# Minibinder mutations against a DUF222 domain-containing protein

The target was a DUF222 domain-containing protein from Actinomycetota.

Target sequence: MDPVWHDDVERELGRVADRLRVIGPRMEGRGTGPHGAGDPGREAGAVLESARAAVQRLADLAADTEGLPRRTVERLPGHALADQVLVLGHDLLAAAPADERGREPLEAGHALLVDLRRSL

Starting binder sequence: EETLAEKIKKKLERRLRILETAYEREVKRRKERGEDDDEEDEEIEEGKREVLRSVFKWFLEYLQALAKSQ

Backbone model:
């Protein structure tokens, strides 16, 4: 009996982490465009904040699944996001039951990770 | 009977294992790809250290909250 939902989440988590490993450092200090003008640096900043919002949603989902209070996730530099998402995603994977009770949280986690990956 | 403190300790241990595994995998990937950039290796280590610090901060805050709830 294969836990299809855990495998789907774990696979997508790896893809997101790989993307963040590459793009995270680039988002941190690449707003060197024209003074005060819209540019790739502004777009990188928006992607970075979107990723941080997704990280917070993942943490909330994991906490709910664990039966623990939600906590604000510390804001970390872009070069740390890959490792941060791995930690939080594995919290969810460990918390979700292996039976049907795990389906809903794992499906929500999978959808969240797919959306995040597509925005990177 | 497992206490809440023991459950939190196990969560910390899992988080630390995840970080160690991710680091080892990334270092191995870069070696296999022939990427010998010291600056990139340092960046990987800095990212790991930032998350490690954050994990310990979470752990201490959790223990403090637990102590207040007793």
């Amino acid at each position: 009996m294969d836990p299809v939902w855990h495998d789907d989440v774990e696979r997508e988590l790896g893809r997101v982490a790989d993307r963040l490993r590459v793009i995270g450092p680039r988002m941190e200090g690449r707003g060197t465009g024209p003074h005060g003008a819209g540019d790739p640096g502004r777009e990188a900043g928006a992607v970075l904040e979107s990723a941080r919002a997704a990280v917070q949603r993942l943490a909330d989902l994991a906490a709910d699944t664990e039966g623990l209070p939600r906590r604000t996730v510390e804001r970390l530099p872009g070069h740390a996001l890959a490792d941060q998402v791995l930690v939080l995603g594995h919290d969810l994977l460990a918390a979700a039951p292996a039976d049907e009770r795990g389906r809903e949280p794992l499906e929500a986690g999978h959808a969240l990770l797919v959306d995040l990956r597509r925005s990177l | 009977e497992e206490t809440l403190a023991e459950k939190i300790k196990k969560k910390l241990e899992r988080r630390l294992r995840i970080l160690e595994t991710a680091y080892e995998r990334e270092v191995k990937r870069r070696k296999e790809r022939g990427e010998d950039d010291d600056e990139e290796d340092e960046e990987i280590e800095e990212g790991k250290r930032e998350v490690l610090r954050s994990v310990f901060k979470w752990f201490l805050e959790y223990l403090q909250a637990l102590a207040k709830s007793q």

Nothing was measured in an assay; all structures and effects on binding were predicted by a model.

## Arginine 15 to leucine

Mutating binder arginine 15 to leucine made predicted binding much weaker than in the starting design, which remained the current lead. Arg15, on the first helix, had rested against target Val87 and formed a salt bridge with target Asp91. Leucine only grazed both, and binder Lys57 also lost its bridge to target Glu74. A shorter hydrocarbon apparently could not replace a side chain offering both a nonpolar stem and a charged tip.

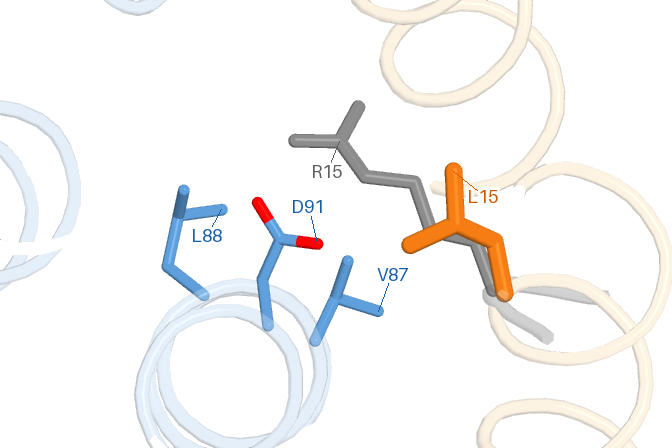
Binder arginine 15 to leucine, with the old side chain in gray, the new one in orange, and target Val87, Leu88 and Asp91 in blue. Here and below, any dashes link polar atoms that lie close in one sampled model; the text counts only contacts that most of the models share.

## Mutations of Lys11, Ala22, Glu50 and Lys57

A binder variant combining lysine 11 to arginine, alanine 22 to leucine, glutamate 50 to lysine and lysine 57 to arginine came out far behind in the prediction. In the current lead, binder Lys11 and Lys57 paired with target Glu66 and Glu74, respectively, and binder Glu50 lay against target Pro77. The variant could not be placed reliably, so the loss could not be traced to any one mutation.

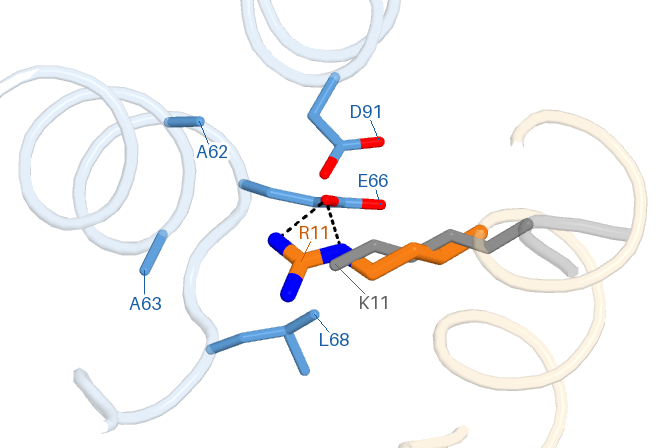
Binder lysine 11 to arginine, with target Glu66, Leu68 and Asp91.

## Mutations of Arg15, Leu19, Lys48 and Glu61

Together, binder arginine 15 to methionine, leucine 19 to lysine, lysine 48 to tyrosine and glutamate 61 to lysine were computed to be highly unfavorable. No trustworthy binding arrangement emerged. Methionine removed the charge that had paired with target Asp91, while lysine put a charge where binder Leu19 had met target Asp83 and Val87. Either could have hurt, but neither was tested alone.

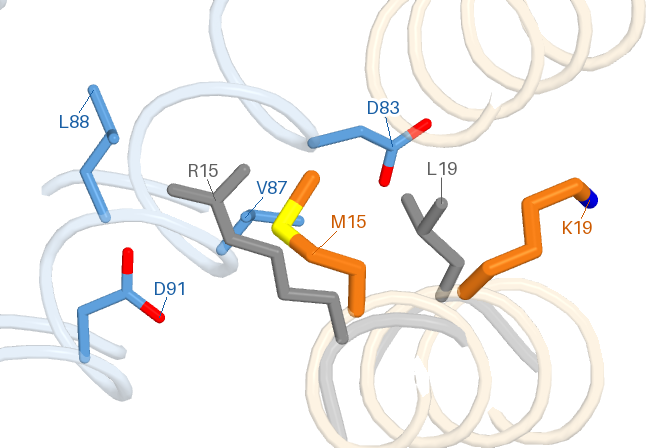
Binder arginine 15 to methionine and leucine 19 to lysine, overlaid on the earlier pose with target Asp83, Val87, Leu88 and Asp91.

## Arginine 14 to glutamate

Changing binder arginine 14 to glutamate was predicted to destabilize the complex greatly. From the first helix, Arg14 had formed a salt bridge with target Asp91 and leaned on target Ala94. Glutamate kept no consistent contact. The charge reversal probably replaced an attraction with repulsion at this acidic part of the target.

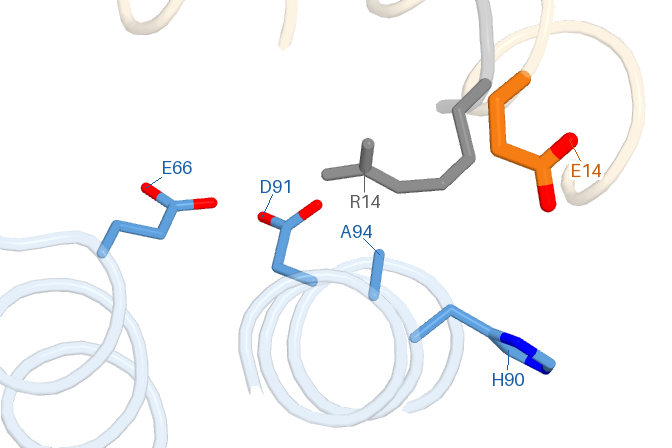
Binder arginine 14 to glutamate, with target Glu66, His90, Asp91 and Ala94.

## Serine 54 to glutamine

Predicted binding was reduced by mutating binder serine 54 to glutamine. Ser54, on the second helix, had hydrogen-bonded to target Glu74 and sat against target Leu76. Glutamine still touched Glu74 but gave up the hydrogen bond and the Leu76 contact, suggesting that its longer side chain placed the polar group poorly. New contacts from binder Trp58 to target Val73 and Leu88 did not compensate.

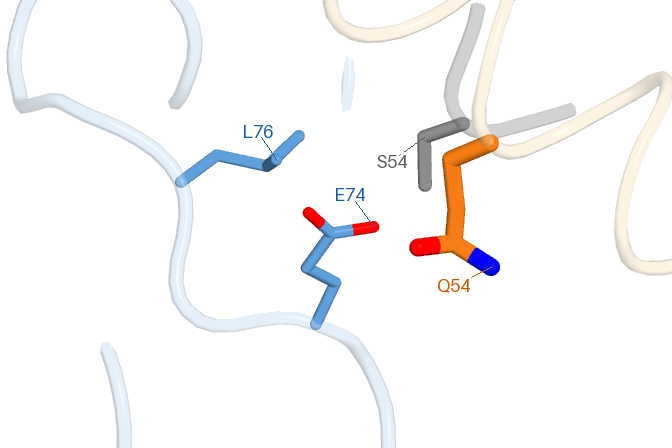
Binder serine 54 to glutamine, with target Glu74 and Leu76.

## Lysine 57 to arginine

On its own, binder lysine 57 to arginine left predicted binding essentially unchanged and was not kept. Arginine preserved the salt bridge to target Glu74, so either positive side chain seemed to suit this second-helix position. Elsewhere, binder Arg53 lost its bridge to the same glutamate, while binder Glu46 gained contact with target His79.

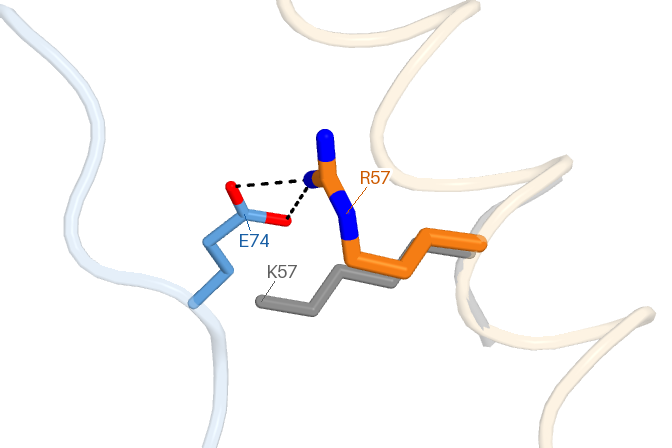
Binder lysine 57 to arginine, with target Glu74.

## Mutations of Ile18, Glu26, Lys48 and Glu50

Predicted binding was much weaker with binder isoleucine 18 to phenylalanine, glutamate 26 to tyrosine, lysine 48 to arginine and glutamate 50 to aspartate. Binder Phe18 met target Leu86, Val87 and His90, as isoleucine had, and binder Tyr26 stayed against target Arg21 without the former salt bridge. Binder Asp50 traded contact with target Pro77 for a hydrogen bond to target His79, while binder Arg48 remained peripheral. The aromatic rings may have fitted less well, but the contacts did not identify a cause.

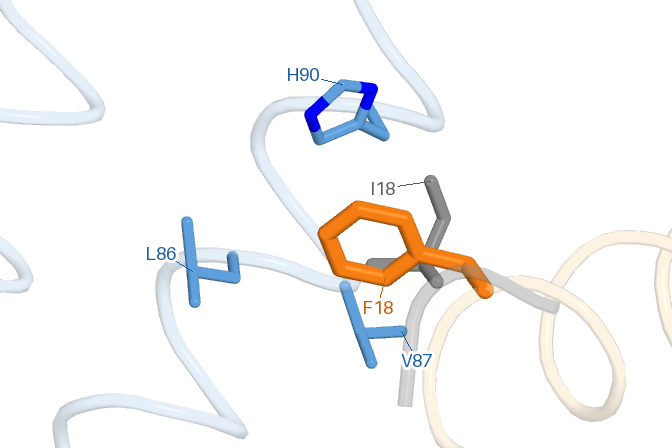
Binder isoleucine 18 to phenylalanine, with target Leu86, Val87 and His90.

## Lysine 57 to proline

The mutation of binder lysine 57 to proline was computed to be strongly unfavorable. Proline merely brushed target Arg71, and target Glu74 lost its salt bridges to binder positions 53 and 57 as well as its hydrogen bond to binder Ser54. Binder Val51 also parted from target Ala80. Proline lacks the backbone amide hydrogen that a helix uses, so distortion of the second helix could explain how far the losses spread.

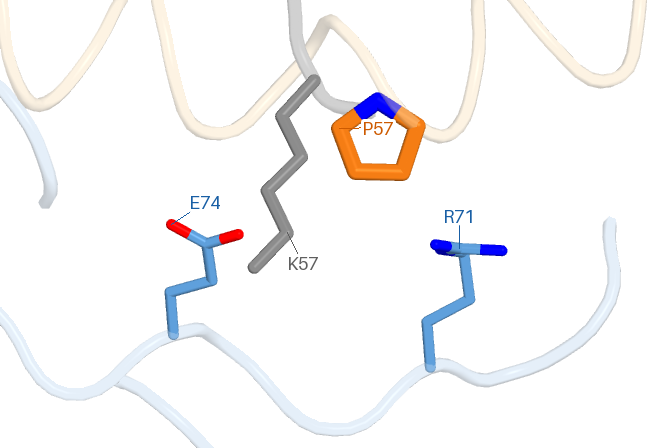
Binder lysine 57 to proline, with target Arg71 and Glu74.

## Valine 55 to leucine

The variant with binder valine 55 to leucine came out far behind in the prediction. Neither side chain consistently reached the target, so direct contacts did not explain the result. Binder Lys57 lost its bridge to target Glu74 and binder Glu46 gained contact with target His79, perhaps because the larger residue altered how the second helix sat.

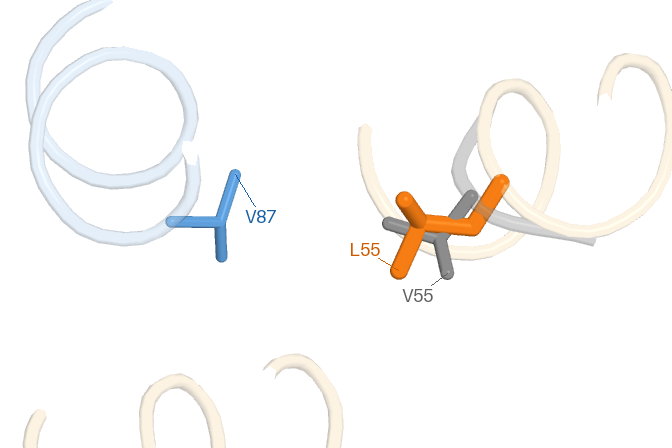
Binder valine 55 to leucine, with target Val87.

## Mutations of Ala22, Lys48, Glu50 and Glu61

Combining binder alanine 22 to serine, lysine 48 to leucine, glutamate 50 to arginine and glutamate 61 to lysine sharply reduced predicted binding. Of the original residues, only Glu50 had made substantial contact, against target Pro77. The variant's position on the target was uncertain, leaving no dependable new contacts to explain the loss.

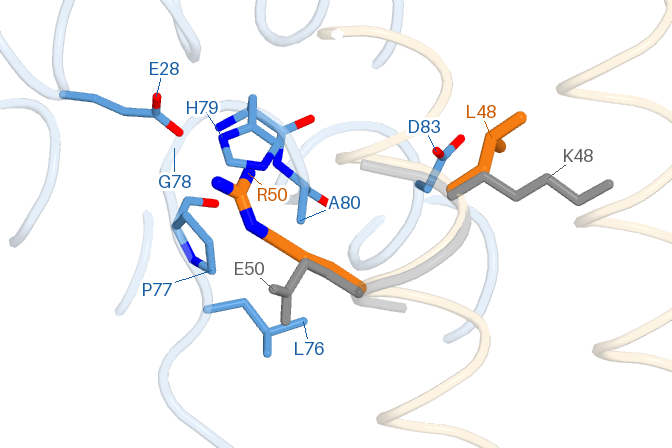
Binder glutamate 50 to arginine and lysine 48 to leucine, overlaid on the earlier pose with target Pro77, His79, Ala80 and Asp83.

## Mutations of Arg14, Arg15, Lys48 and Glu61

Binder arginine 14 to proline, arginine 15 to methionine, lysine 48 to glutamate and glutamate 61 to arginine were jointly predicted to destabilize the complex severely. The model found no convincing placement for this variant. The arginines that had paired with target Asp91 were gone, and a proline now lay within the first helix. Both were plausible causes, though inseparable from the other mutations.

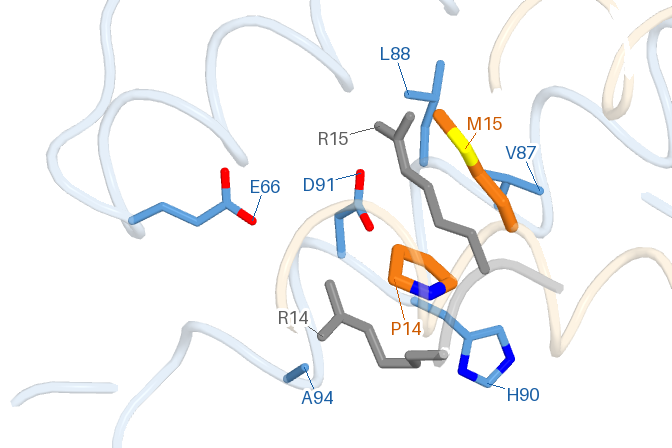
Binder arginine 14 to proline and arginine 15 to methionine, overlaid on the earlier pose with target Val87, His90, Asp91 and Ala94.

## Glutamate 46 to asparagine

With binder glutamate 46 to asparagine, predicted binding was about the same, and the starting design stayed the current lead. Both side chains only skimmed target His79 from the second helix, suggesting that the negative charge contributed little here.

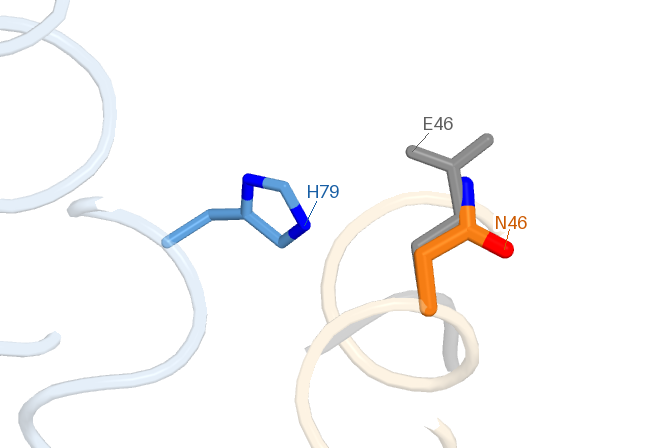
Binder glutamate 46 to asparagine, with target His79.

## Mutations of Glu46, Arg53, Ser54 and Lys57

A binder variant carrying glutamate 46 to glutamine, arginine 53 to lysine, serine 54 to alanine and lysine 57 to methionine had far weaker predicted binding. Binder Lys53 and Met57 made no lasting contact, and binder Ala54 touched target Glu74 with no hydroxyl to offer it. Binder Gln46 stayed at the fringe of target His79. Stripping the salt bridges and hydrogen bond from Glu74 was the likeliest explanation, although no mutation was isolated.

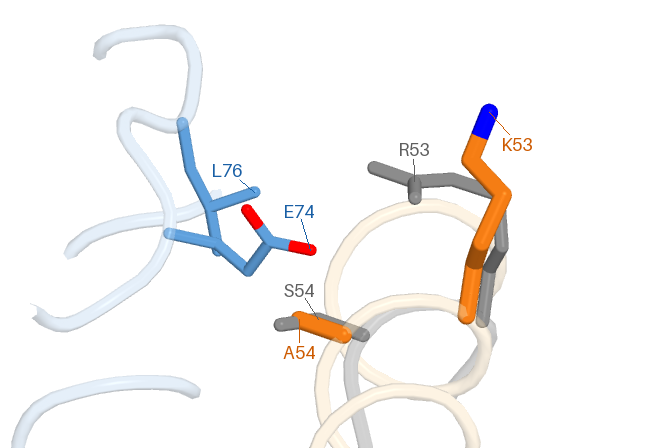
Binder serine 54 to alanine and arginine 53 to lysine, with target Glu74 and Leu76.

## Arginine 14 to valine

Mutating binder arginine 14 to valine was computed to be very unfavorable. The salt bridge to target Asp91 disappeared, valine settled against target His90, and the binder shifted. Binder Ile18 lost contact with His90, binder Leu19 left target Asp83 and Val87, and binder Arg25 approached the similarly charged target Arg21. Taken with the glutamate variant, this suggested that Arg14 helped hold the first helix in register.

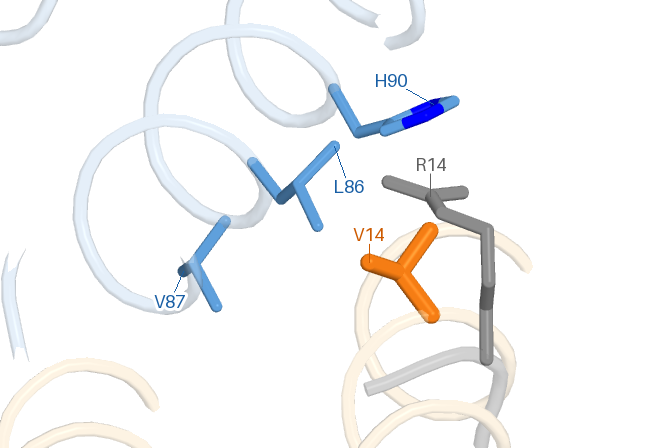
Binder arginine 14 to valine, with the old binder overlaid on the new pose beside target Leu86, Val87 and His90.

## Glycine 47 to asparagine

Binder glycine 47 to asparagine came out behind in the prediction. Gly47, on the second helix, had lightly touched target His79, Ala80 and Asp83. Asparagine lay against His79 and hydrogen-bonded to it, but binder Val51 lost contact with target Gln84 and binder Lys57 lost its bridge to target Glu74. Making room for the amide may have cost more along the helix than it gained locally.

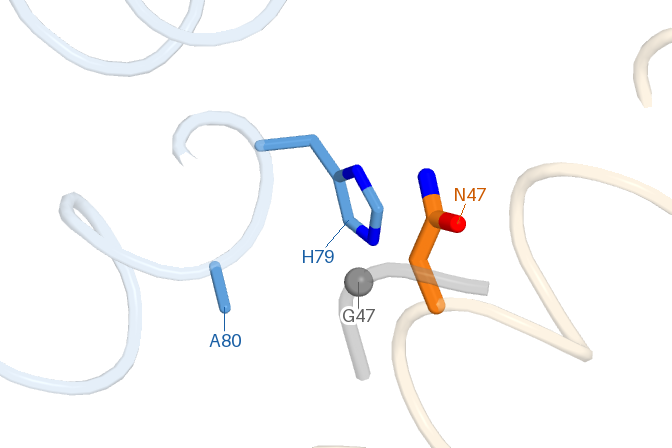
Binder glycine 47 to asparagine, with target His79 and Ala80.

## Glutamate 26 to alanine

Changing binder glutamate 26 to alanine improved predicted binding, and this variant became the current lead. Glu26, on the first helix, had lain against target Arg21 and formed a salt bridge with it. Alanine kept the contact without the bridge, so the contacts alone did not explain the gain. Exposed salt bridges can contribute little once the cost of shedding water is paid, and alanine's strong preference for helices may have been worth more.

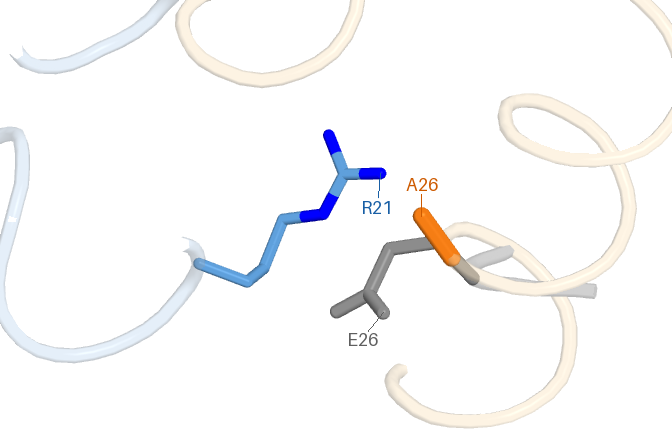
Binder glutamate 26 to alanine, with target Arg21.

## Tryptophan 58 to histidine

Adding binder tryptophan 58 to histidine left predicted binding about level with the current lead, and the variant was set aside. Trp58 had made only glancing contact with target Arg71 in that lead, whereas histidine rested against it and formed a hydrogen bond. The closer interaction brought no clear benefit, but the large indole ring appeared dispensable.

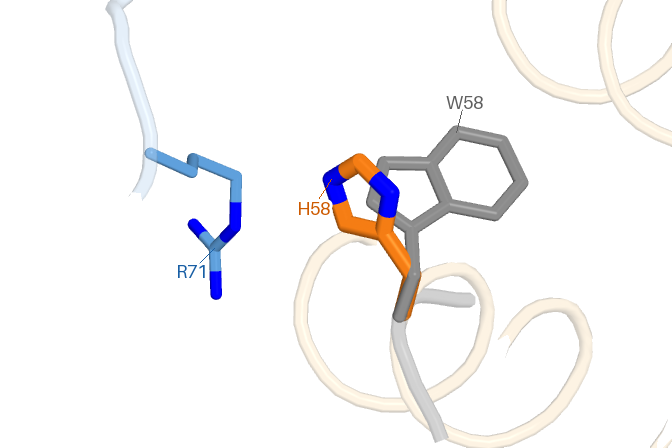
Binder tryptophan 58 to histidine, with target Arg71.

## Mutations of Glu43, Gly47, Glu50 and Trp58

Binder glutamate 43 to leucine, glycine 47 to serine, glutamate 50 to leucine and tryptophan 58 to histidine were together predicted to stabilize the complex relative to the current lead. All four second-helix mutations were kept alongside Ala26.

Binder Leu43 retained contact with target Pro25 and extended it to target Arg30 and His79. Binder Ser47 nestled against target His79 and Ala80, hydrogen-bonding to the His79 backbone and to target Asp83. Binder Leu50 stayed on target Pro77 but gave up Ala80, and binder His58 lay against target Arg71. Elsewhere, binder Val51 parted from target Ala80, binder Ser54 from target Leu76, and binder Arg53 lost its bridge to target Glu74.

Leucines plausibly suited the nonpolar proline rings better than glutamates did, and serine may have supplied hydrogen bonds without asparagine's bulk. His58 had been neutral alone, and none of the other three could be credited individually.

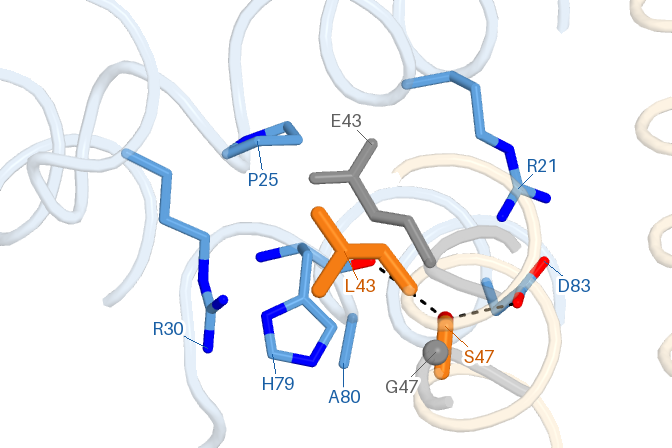
Binder glutamate 43 to leucine and glycine 47 to serine, with target Pro25, Arg30, His79, Ala80 and Asp83.

## The final design

The best design overall carried Ala26, Leu43, Ser47, Leu50 and His58. It came out far ahead of the starting design in the prediction, with a confidently modelled interface.

Final binder sequence: EETLAEKIKKKLERRLRILETAYERAVKRRKERGEDDDEEDELIEESKRLVLRSVFKHFLEYLQALAKSQ

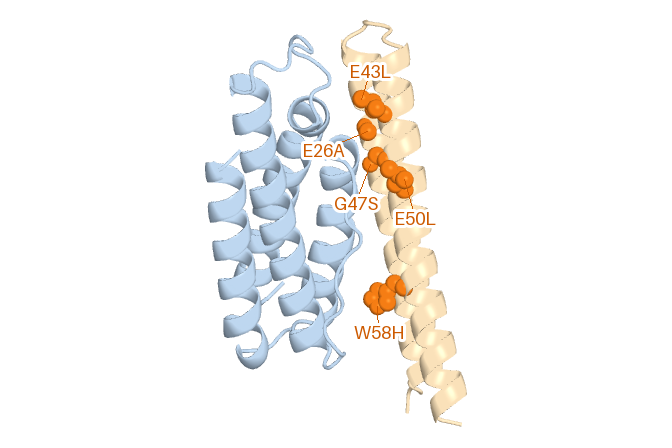
The whole final complex, with the target in pale blue, the binder in pale orange and side chains that differ from the start as orange spheres.

## What this target wants from a binder

On the binder's first helix, the predictions favored long, positive side chains facing target Asp91. Arg14 and Arg15 had the clearest support, since every replacement tried greatly reduced predicted binding. Binder Lys11 joined them in the final design and also paired with target Glu66. Alongside, the aliphatic binder residues Ile18 and Leu19 covered target Asp83, Leu86, Val87 and His90, though neither was mutated alone. At binder position 26, alanine was preferred to a salt-bridging glutamate.

On the second helix, the predictions favored serine at binder position 54 and lysine or arginine at 57, both directed at target Glu74. As a group, they also favored leucines at binder positions 43 and 50, against target Pro25 and Pro77, with a small hydrogen-bonding serine at 47. Binder position 46 tolerated asparagine, and 58 tolerated histidine.

The predictions argued against removing the positive partners of target Asp91, stripping the polar partners from target Glu74, or putting proline in the binder's helices. They also disfavored the larger side chains of asparagine at binder position 47, glutamine at 54 and leucine at 55, even where these brought new contacts.